Biochemist: The target is a bacterial ESAT-6-like protein: MSYDVIKLDYELADEMVATFQQGVEQLQDTMQEMQQIANMLEEGALLGQGGQAFTEAIRNKLAPALSRLTDKFQELAEDVKAAKQYMMEADRESKAQFGN

The starting design is a 94-residue minibinder: MKEKYKRLKEKSRRTSKKVKEELRELRKILKEIKKDLDSSDPDNDLLRRLRAGVRNLFKALLKVVKRNSSYLKAMDDEDEEEDEDEEEEEEEED

The two are predicted to dock like this:
Amino acid sequence: MSYDVIKLDYELADEMVATFQQGVEQLQDTMQEMQQIANMLEEGALLGQGGQAFTEAIRNKLAPALSRLTDKFQELAEDVKAAKQYMMEADRESKAQFGN
Amino acid sequence: MKEKYKRLKEKSRRTSKKVKEELRELRKILKEIKKDLDSSDPDNDLLRRLRAGVRNLFKALLKVVKRNSSYLKAMDDEDEEEDEDEEEEEEEED
Repeated sequence: MSYDVIKLDYELADEMVATFQQGVEQLQDTMQEMQQIANMLEEGALLGQGGQAFTEAIRNKLAPALSRLTDKFQELAEDVKAAKQYMMEADRESKAQFGN
Repeated sequence: MKEKYKRLKEKSRRTSKKVKEELRELRKILKEIKKDLDSSDPDNDLLRRLRAGVRNLFKALLKVVKRNSSYLKAMDDEDEEEDEDEEEEEEEED
């Protein structure tokens, strides 16, 4: 019987955390650029209509949604690390049980 | 020990499901902004830059969506493997 029958894919867990970190950075960078453009539209490039609508959508809908997403990414990364840590400890305990 | 791992894995799965919900909502907002941009003045430089920003956000989101989906699938597959290892559980219970 293979002792490693309960495994988290450690590579998948590591790739998850790395992808989320990179994704969050890309999303935040792009969002900053879009907020700068929204500021320029509001300042007078398009008075009233197109500029105000896009500025509202970016500031009041998109940015809060991105903030919630990045918060959940951080929570997910912590959850993934906790499961990985526990599985590593279980593997060590299981090896001691069979390896001795 | 199997129960604690199962709880931790289930917690991560619930968080990943919430991430999926937030991704869906974000994509919905982006689609609405894109729709308005598609019908806006094509010659405005700032609107062209906004369109590029929306495209870049969709590209970044696609990568995250694919990875999150792979994690959820891997979590479901691991649960199936744990269930298929009933021999080990049966020995411990019996």

How does it sit?

Structural biologist: Binder helix 1 runs along the target from Y86 to F54, and helix 2 returns along target residues L46 to L12. All structures and binding outcomes here are computed predictions, not measurements.

Biochemist: The first trial changes T to R at position 15 and L to M at 50. T15 touches target E75, L76 and D79; L50 touches M34, I37, F54 and I58. Might binding be poorer?

Structural biologist: Yes, poorer binding is expected. R15 forms salt bridges with target E75 and D79, but binder K11 loses D79 and M50 leaves target F54. Either loss could matter.

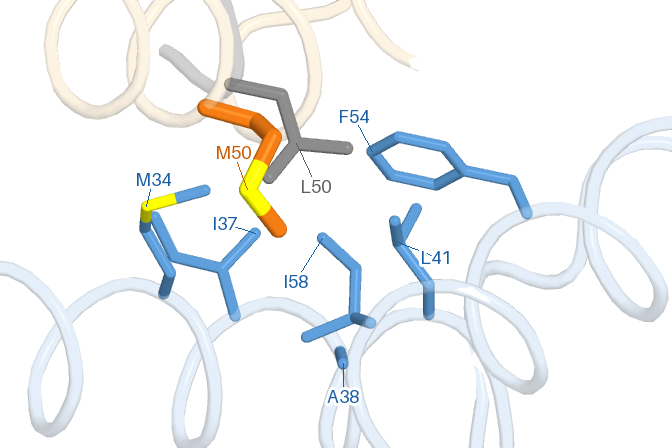
L to M at 50 near target M34, I37 and F54, with the old side chain gray, the new orange and target residues blue. The close-ups each come from a single predicted structure, whose polar contacts are dashed; the discussion ignores those that don't recur across predictions.

Biochemist: In helix 2, R49 contacts target I37, and G53 grazes T30 and M34. Would R to Y at 49 with G to W at 53 raise or lower binding?

Structural biologist: Lower it, the models suggest. W53 hydrogen-bonds to target E33, but Y49 loses I37 and helix 1 loses contacts with L76 and D79. Perhaps the bulk disturbs the fit.

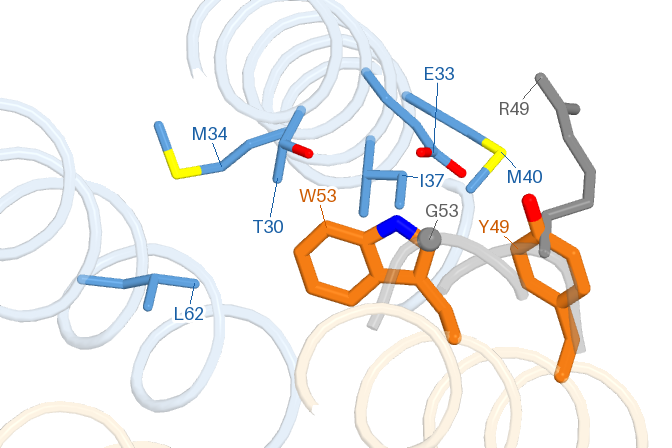
G to W at 53 and R to Y at 49, near target E33, M34 and I37.

Biochemist: What do you anticipate from K to R at 11, which pairs with target D79, and L to Q at 50, in that hydrophobic patch?

Structural biologist: Essentially no predicted change. The salt bridge goes, while Q50 hydrogen-bonds to the backbone of target M34, possibly offsetting lost packing.

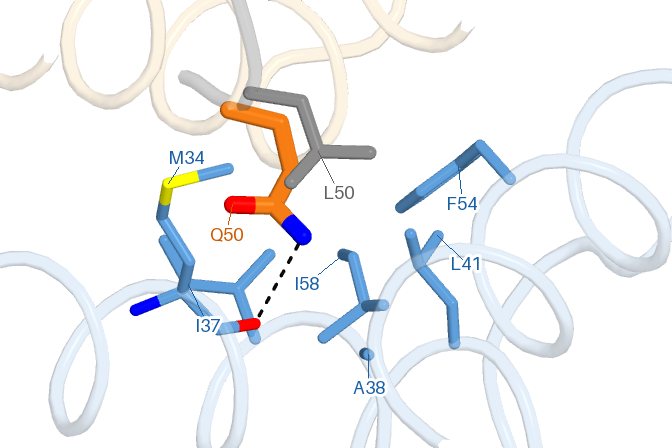
L to Q at 50, near target M34, I37 and F54.

Biochemist: Take M to F at 1, K to L at 2, L to F at 37 and N to L at 44. The originals touch target Y86, I6, F54 and, faintly, L46, respectively. Might binding suffer?

Structural biologist: Yes, far poorer binding is expected. The backbone hydrogen bond to target Y86 and position 2's contact with I6 disappear, which may loosen that end.

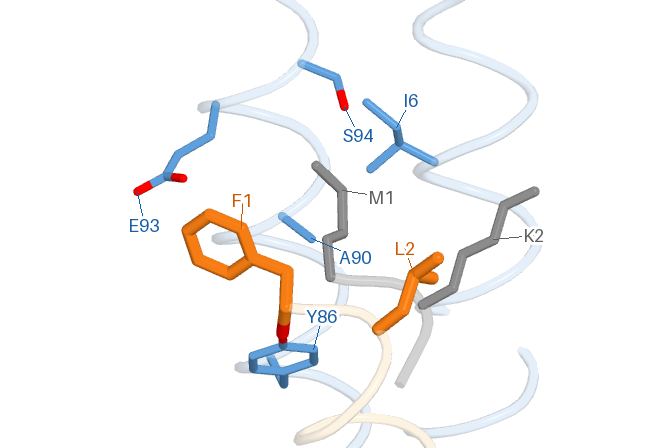
M to F at 1 and K to L at 2, near target I6, Y86 and A90.

Biochemist: Next come T to Y at 15, L to K at 26, N to L at 44 and R to I at 67. L26 meets target A65 and L66; R67 bonds with E15 and T19. Higher or lower binding?

Structural biologist: Far lower, by prediction, with no reliable placement of the binder. Burying a lysine and removing a salt bridge are plausible causes.

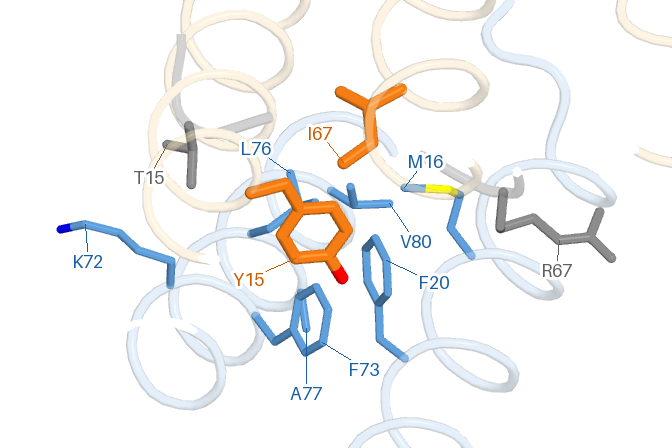
R to I at 67 and T to Y at 15, overlaid on the parent's pose near target M16, F20 and L76.

Biochemist: What about S to L at 12, beside target D79, and L to S at 57, against target L27, T30 and M34?

Structural biologist: A large predicted decline. Binder L12 adds target V80, while S57 trades its packing for a hydrogen bond to T30. That may leave a hollow, though neither replacement is isolated.

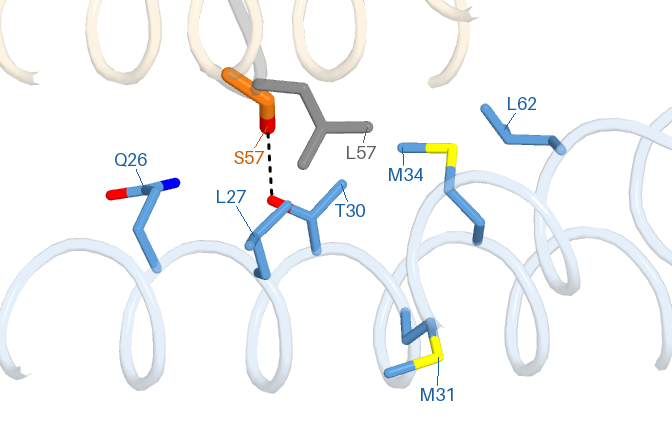
L to S at 57, near target L27, T30 and M34.

Biochemist: Might E to R at 78 and D to G at 85 weaken binding? E78 skims target K7, L8 and D9; loop residue D85 has no stable partner.

Structural biologist: No; predicted binding is similar. R78 gains a salt bridge to target D9, but such peripheral pairs may add little in competition with water.

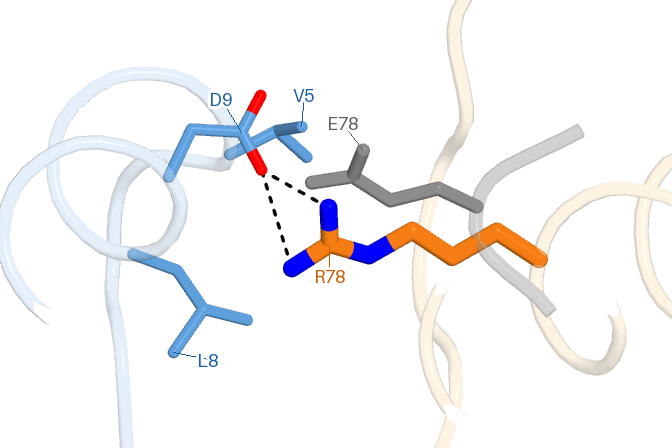
E to R at 78 near target L8 and D9, with the parent overlaid on the new pose.

Biochemist: Would K to R at 2, touching target I6, and E to K at 91, off the interface in helix 3, raise or lower binding?

Structural biologist: Neither, the models suggest. Neither new residue holds the target, so that I6 contact seems dispensable here.

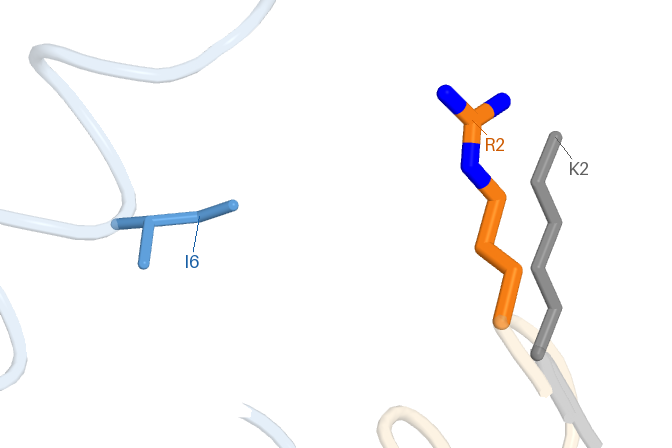
K to R at 2, near target I6.

Biochemist: In helix 2, A60 touches target L27, and V64 touches F20 and F73. What do you anticipate from A to I at 60 and V to L at 64?

Structural biologist: A predicted improvement, so both enter the parent sequence, the best design so far. I60 covers target G23, Q26 and L27; L64 covers T19, F20 and G23. Glycine has no side chain, so these larger residues probably fill the space over G23. Binder N56 also gains a hydrogen bond to target T30.

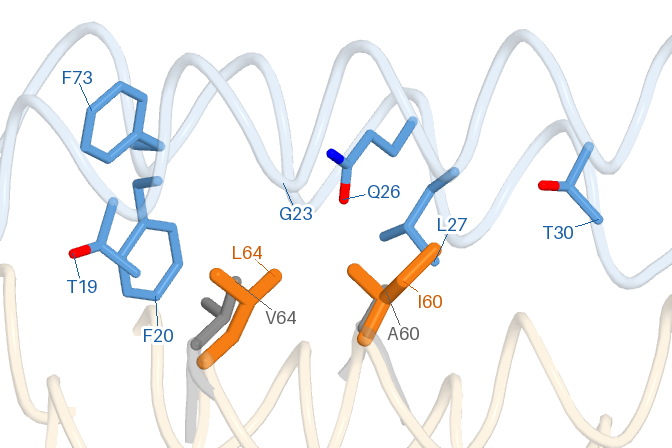
A to I at 60 and V to L at 64, near target F20, G23 and L27.

Biochemist: Now M to P at 1, S to T at 12, L to I at 23 and L to R at 46. Binder L23 meets target F20 and L69; binder L46 meets I37, M40 and L41. Might this bind more poorly?

Structural biologist: Yes, much poorer binding is expected, and no trustworthy pose emerges. Arginine in a hydrophobic patch is one suspect.

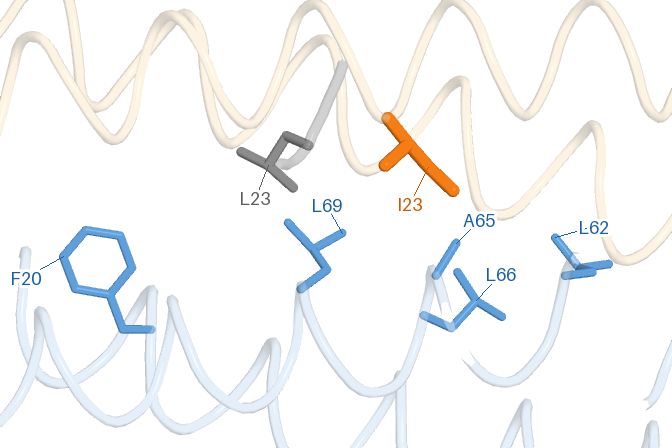
L to I at 23, near target F20 and L69.

Biochemist: Consider L to F at 8, L to I at 37, G to L at 53 and L to S at 57. Position 8 touches target A82, A83 and Y86, 37 touches F54, and the others face T30 and M34. Does binding rise or fall?

Structural biologist: It is predicted to rise, and all four join the parent sequence. F8 adds target D79, position 37 keeps F54, and L53 covers T30, E33 and M34. Serine 57 also appears in an earlier losing trial; here L53 may take over the packing it gives up.

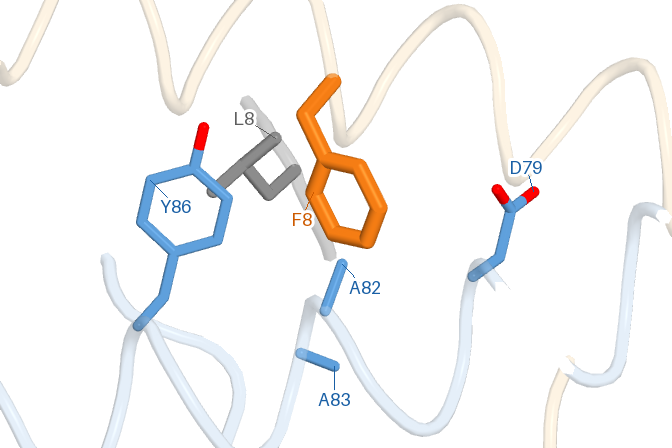
L to F at 8, near target D79, A82, A83 and Y86.

Biochemist: What follows from Y to F at 71 and E to Q at 78? Y71 rests against target L8, M16, L76 and V80; E78 grazes D4.

Structural biologist: A predicted decline. F71 exchanges target L8 and V80 for L12 and A13, and binder Y5 loses its hydrogen bond to the target's I6 backbone. The hydroxyl at 71 may help orient the ring.

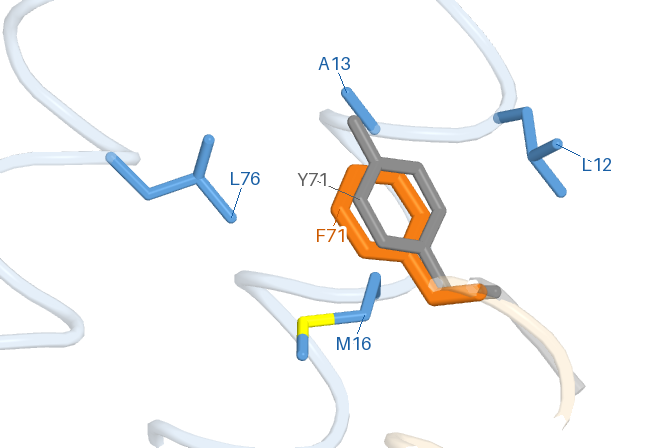
Y to F at 71 near target L12, M16 and L76, with the parent overlaid on the new pose.

Biochemist: Might S to Q at 16, I to V at 37, L to F at 46 and L to M at 61 weaken binding? Positions 16 and 61 skim target L76 and L27; 37 touches F54, and 46 the M40 patch.

Structural biologist: Yes, greatly, by prediction. Q16 reaches target M16 and F46 adds A45, yet binder Y5 and F8 lose contacts. Local gains may come at the expense of overall fit.

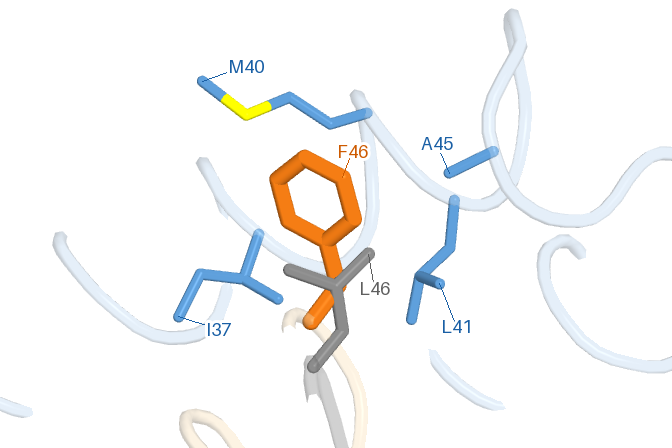
L to F at 46, near target I37, M40, L41 and A45.

Biochemist: Next are K to M at 2, V to Y at 54, I to Q at 60 and K to Q at 63. The originals meet target M1, M34, the G23 patch and, lightly, T19. Higher or lower binding?

Structural biologist: Much lower in the models. The binder shifts, Q60 only brushes target Q26, and the other three have no lasting contact. Lost hydrophobic packing at 54 and 60 probably contributes.

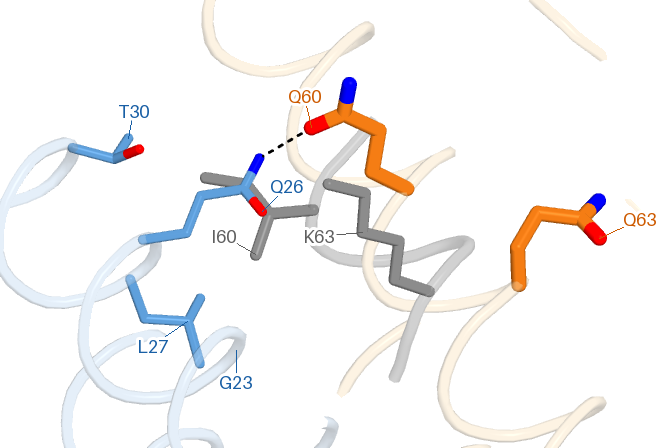
I to Q at 60 and K to Q at 63, near target G23, Q26 and L27.

Biochemist: In helix 1, what about K to Y at 11, K to Q at 18, V to M at 19 and I to W at 29? Their target partners include D79, K72, F73 and L62, respectively.

Structural biologist: A steep predicted decline. Y11 hydrogen-bonds to target E75, but the D79 salt bridge goes and the pose moves. This face may not accommodate so much bulk.

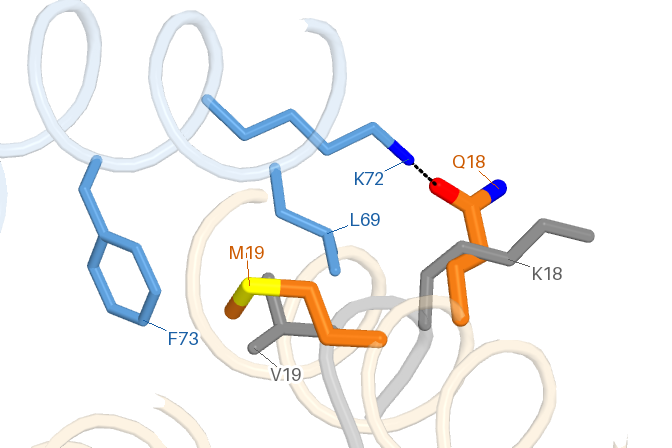
V to M at 19 and K to Q at 18 near target L69, K72 and F73, with the parent overlaid on the new pose.

Biochemist: Might E to L at 32, D to N at 36, S to N at 40 and E to Y at 78 bind more poorly? E32 pairs with target K61, D36 and S40 lie by F54, and E78 by D4.

Structural biologist: Yes, far poorer binding is expected. N36 keeps target F54, but L32 cannot form the K61 salt bridge, which may explain part of it.

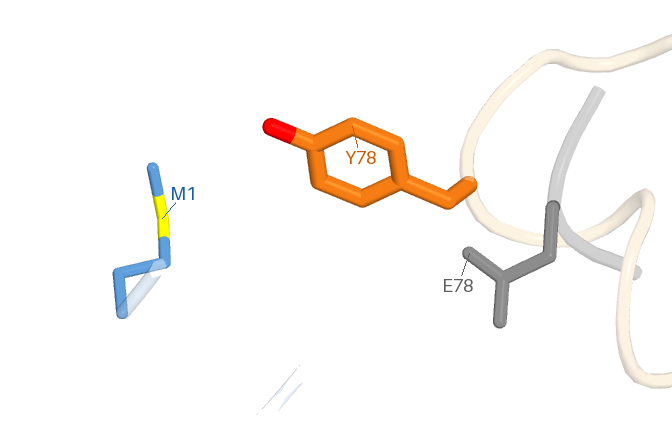
E to Y at 78 with target M1, the parent overlaid on the new pose.

Biochemist: Would K to R at 9, E to R at 22, L to I at 46 and S to D at 57 raise or lower binding? E22 pairs with target R68, position 46 covers the M40 patch, and 9 and 57 make only glancing contact.

Structural biologist: Lower it sharply, the models suggest. The pose shifts, R22 loses target R68, and I46 sheds most packing. D57 hydrogen-bonds to target Q26 and T30 but sits near E33, so repulsion at both 22 and 57 is plausible.

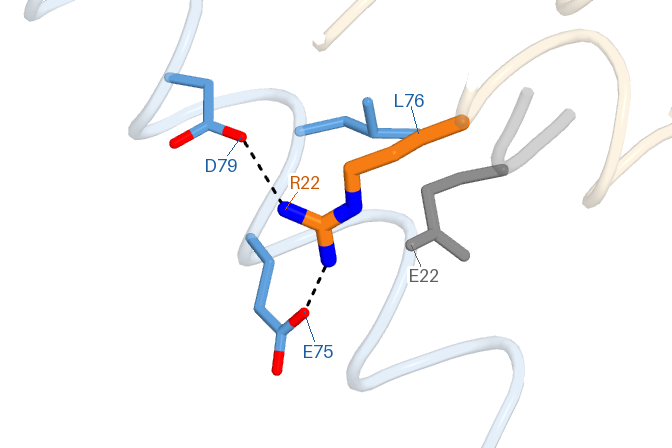
E to R at 22 with target E75, L76 and D79, the parent overlaid on the new pose.

Biochemist: What do you anticipate from K to R at 2, S to N at 12, L to V at 23 and Y to K at 71? Their target partners include M1, D79, F73 and V80, respectively.

Structural biologist: A large predicted decline. K71 pairs with target E15 but loses most of the ring's packing, N12 lacks the D79 hydrogen bond, and V23 misses F73. The new salt bridge apparently cannot compensate.

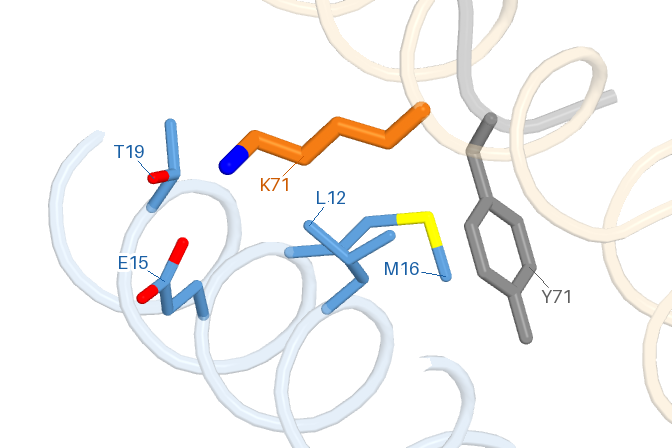
Y to K at 71 near target E15 and M16, with the parent overlaid on the new pose.

Biochemist: Might K to F at 4, I to P at 29, N to A at 68 and E to F at 78 weaken binding? I29 touches target K61 and L62; the others skim Y86, F20 and D4.

Structural biologist: Yes, poorer binding is expected. F4 meets target A83 and Y86, A68 meets F20, and P29 keeps its partners. Those contacts don't explain the decline, but proline may strain helix 1.

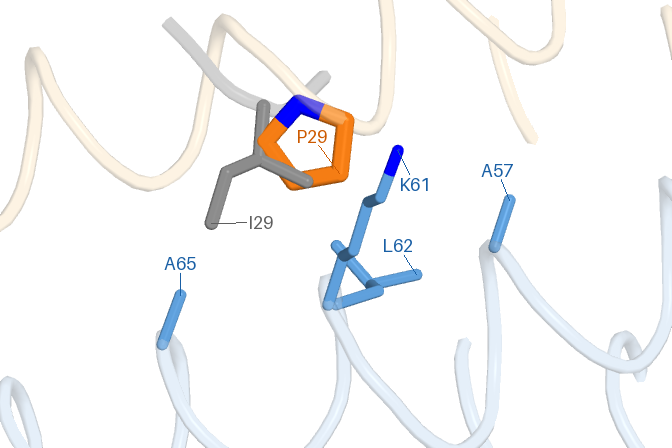
I to P at 29, near target K61 and L62.

Biochemist: Which design comes out best?

Structural biologist: The one with F8, I37, L53, S57, I60 and L64, predicted to bind better than the start, with a confidently modeled interface: MKEKYKRFKEKSRRTSKKVKEELRELRKILKEIKKDIDSSDPDNDLLRRLRALVRNSFKILLKLVKRNSSYLKAMDDEDEEEDEDEEEEEEEED

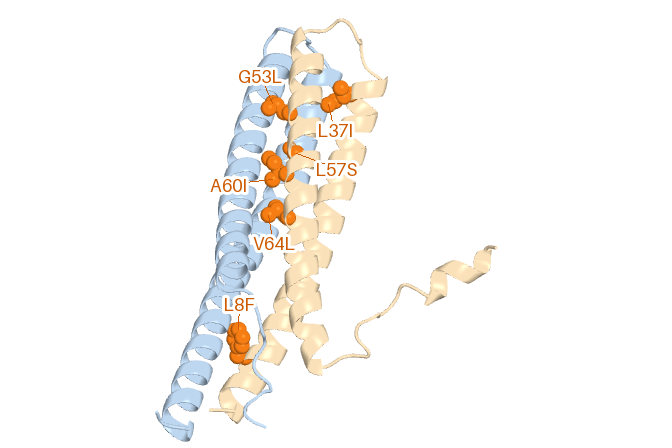
The final complex, target pale blue and binder pale orange, with side chains differing from the start as orange spheres.

Biochemist: So what does this target want?

Structural biologist: The predictions favor a hydrophobic face across two helices. On the binder, that means aliphatic residues at 19, 23, 26, 29, 46, 50 and 54, larger ones at 60 and 64 over target G23, and leucine at 53 or 57. Aromatic Y5, F8 and Y71 hold one end. Along the edge, binder K11, E22, E32 and R67 complement target D79, R68, K61 and E15.

Since the replacements come in groups, individual roles remain inferences. Still, the predictions favor keeping those salt bridges and avoiding charges in the hydrophobic face, like charges side by side, several bulky additions together, and proline within a helix.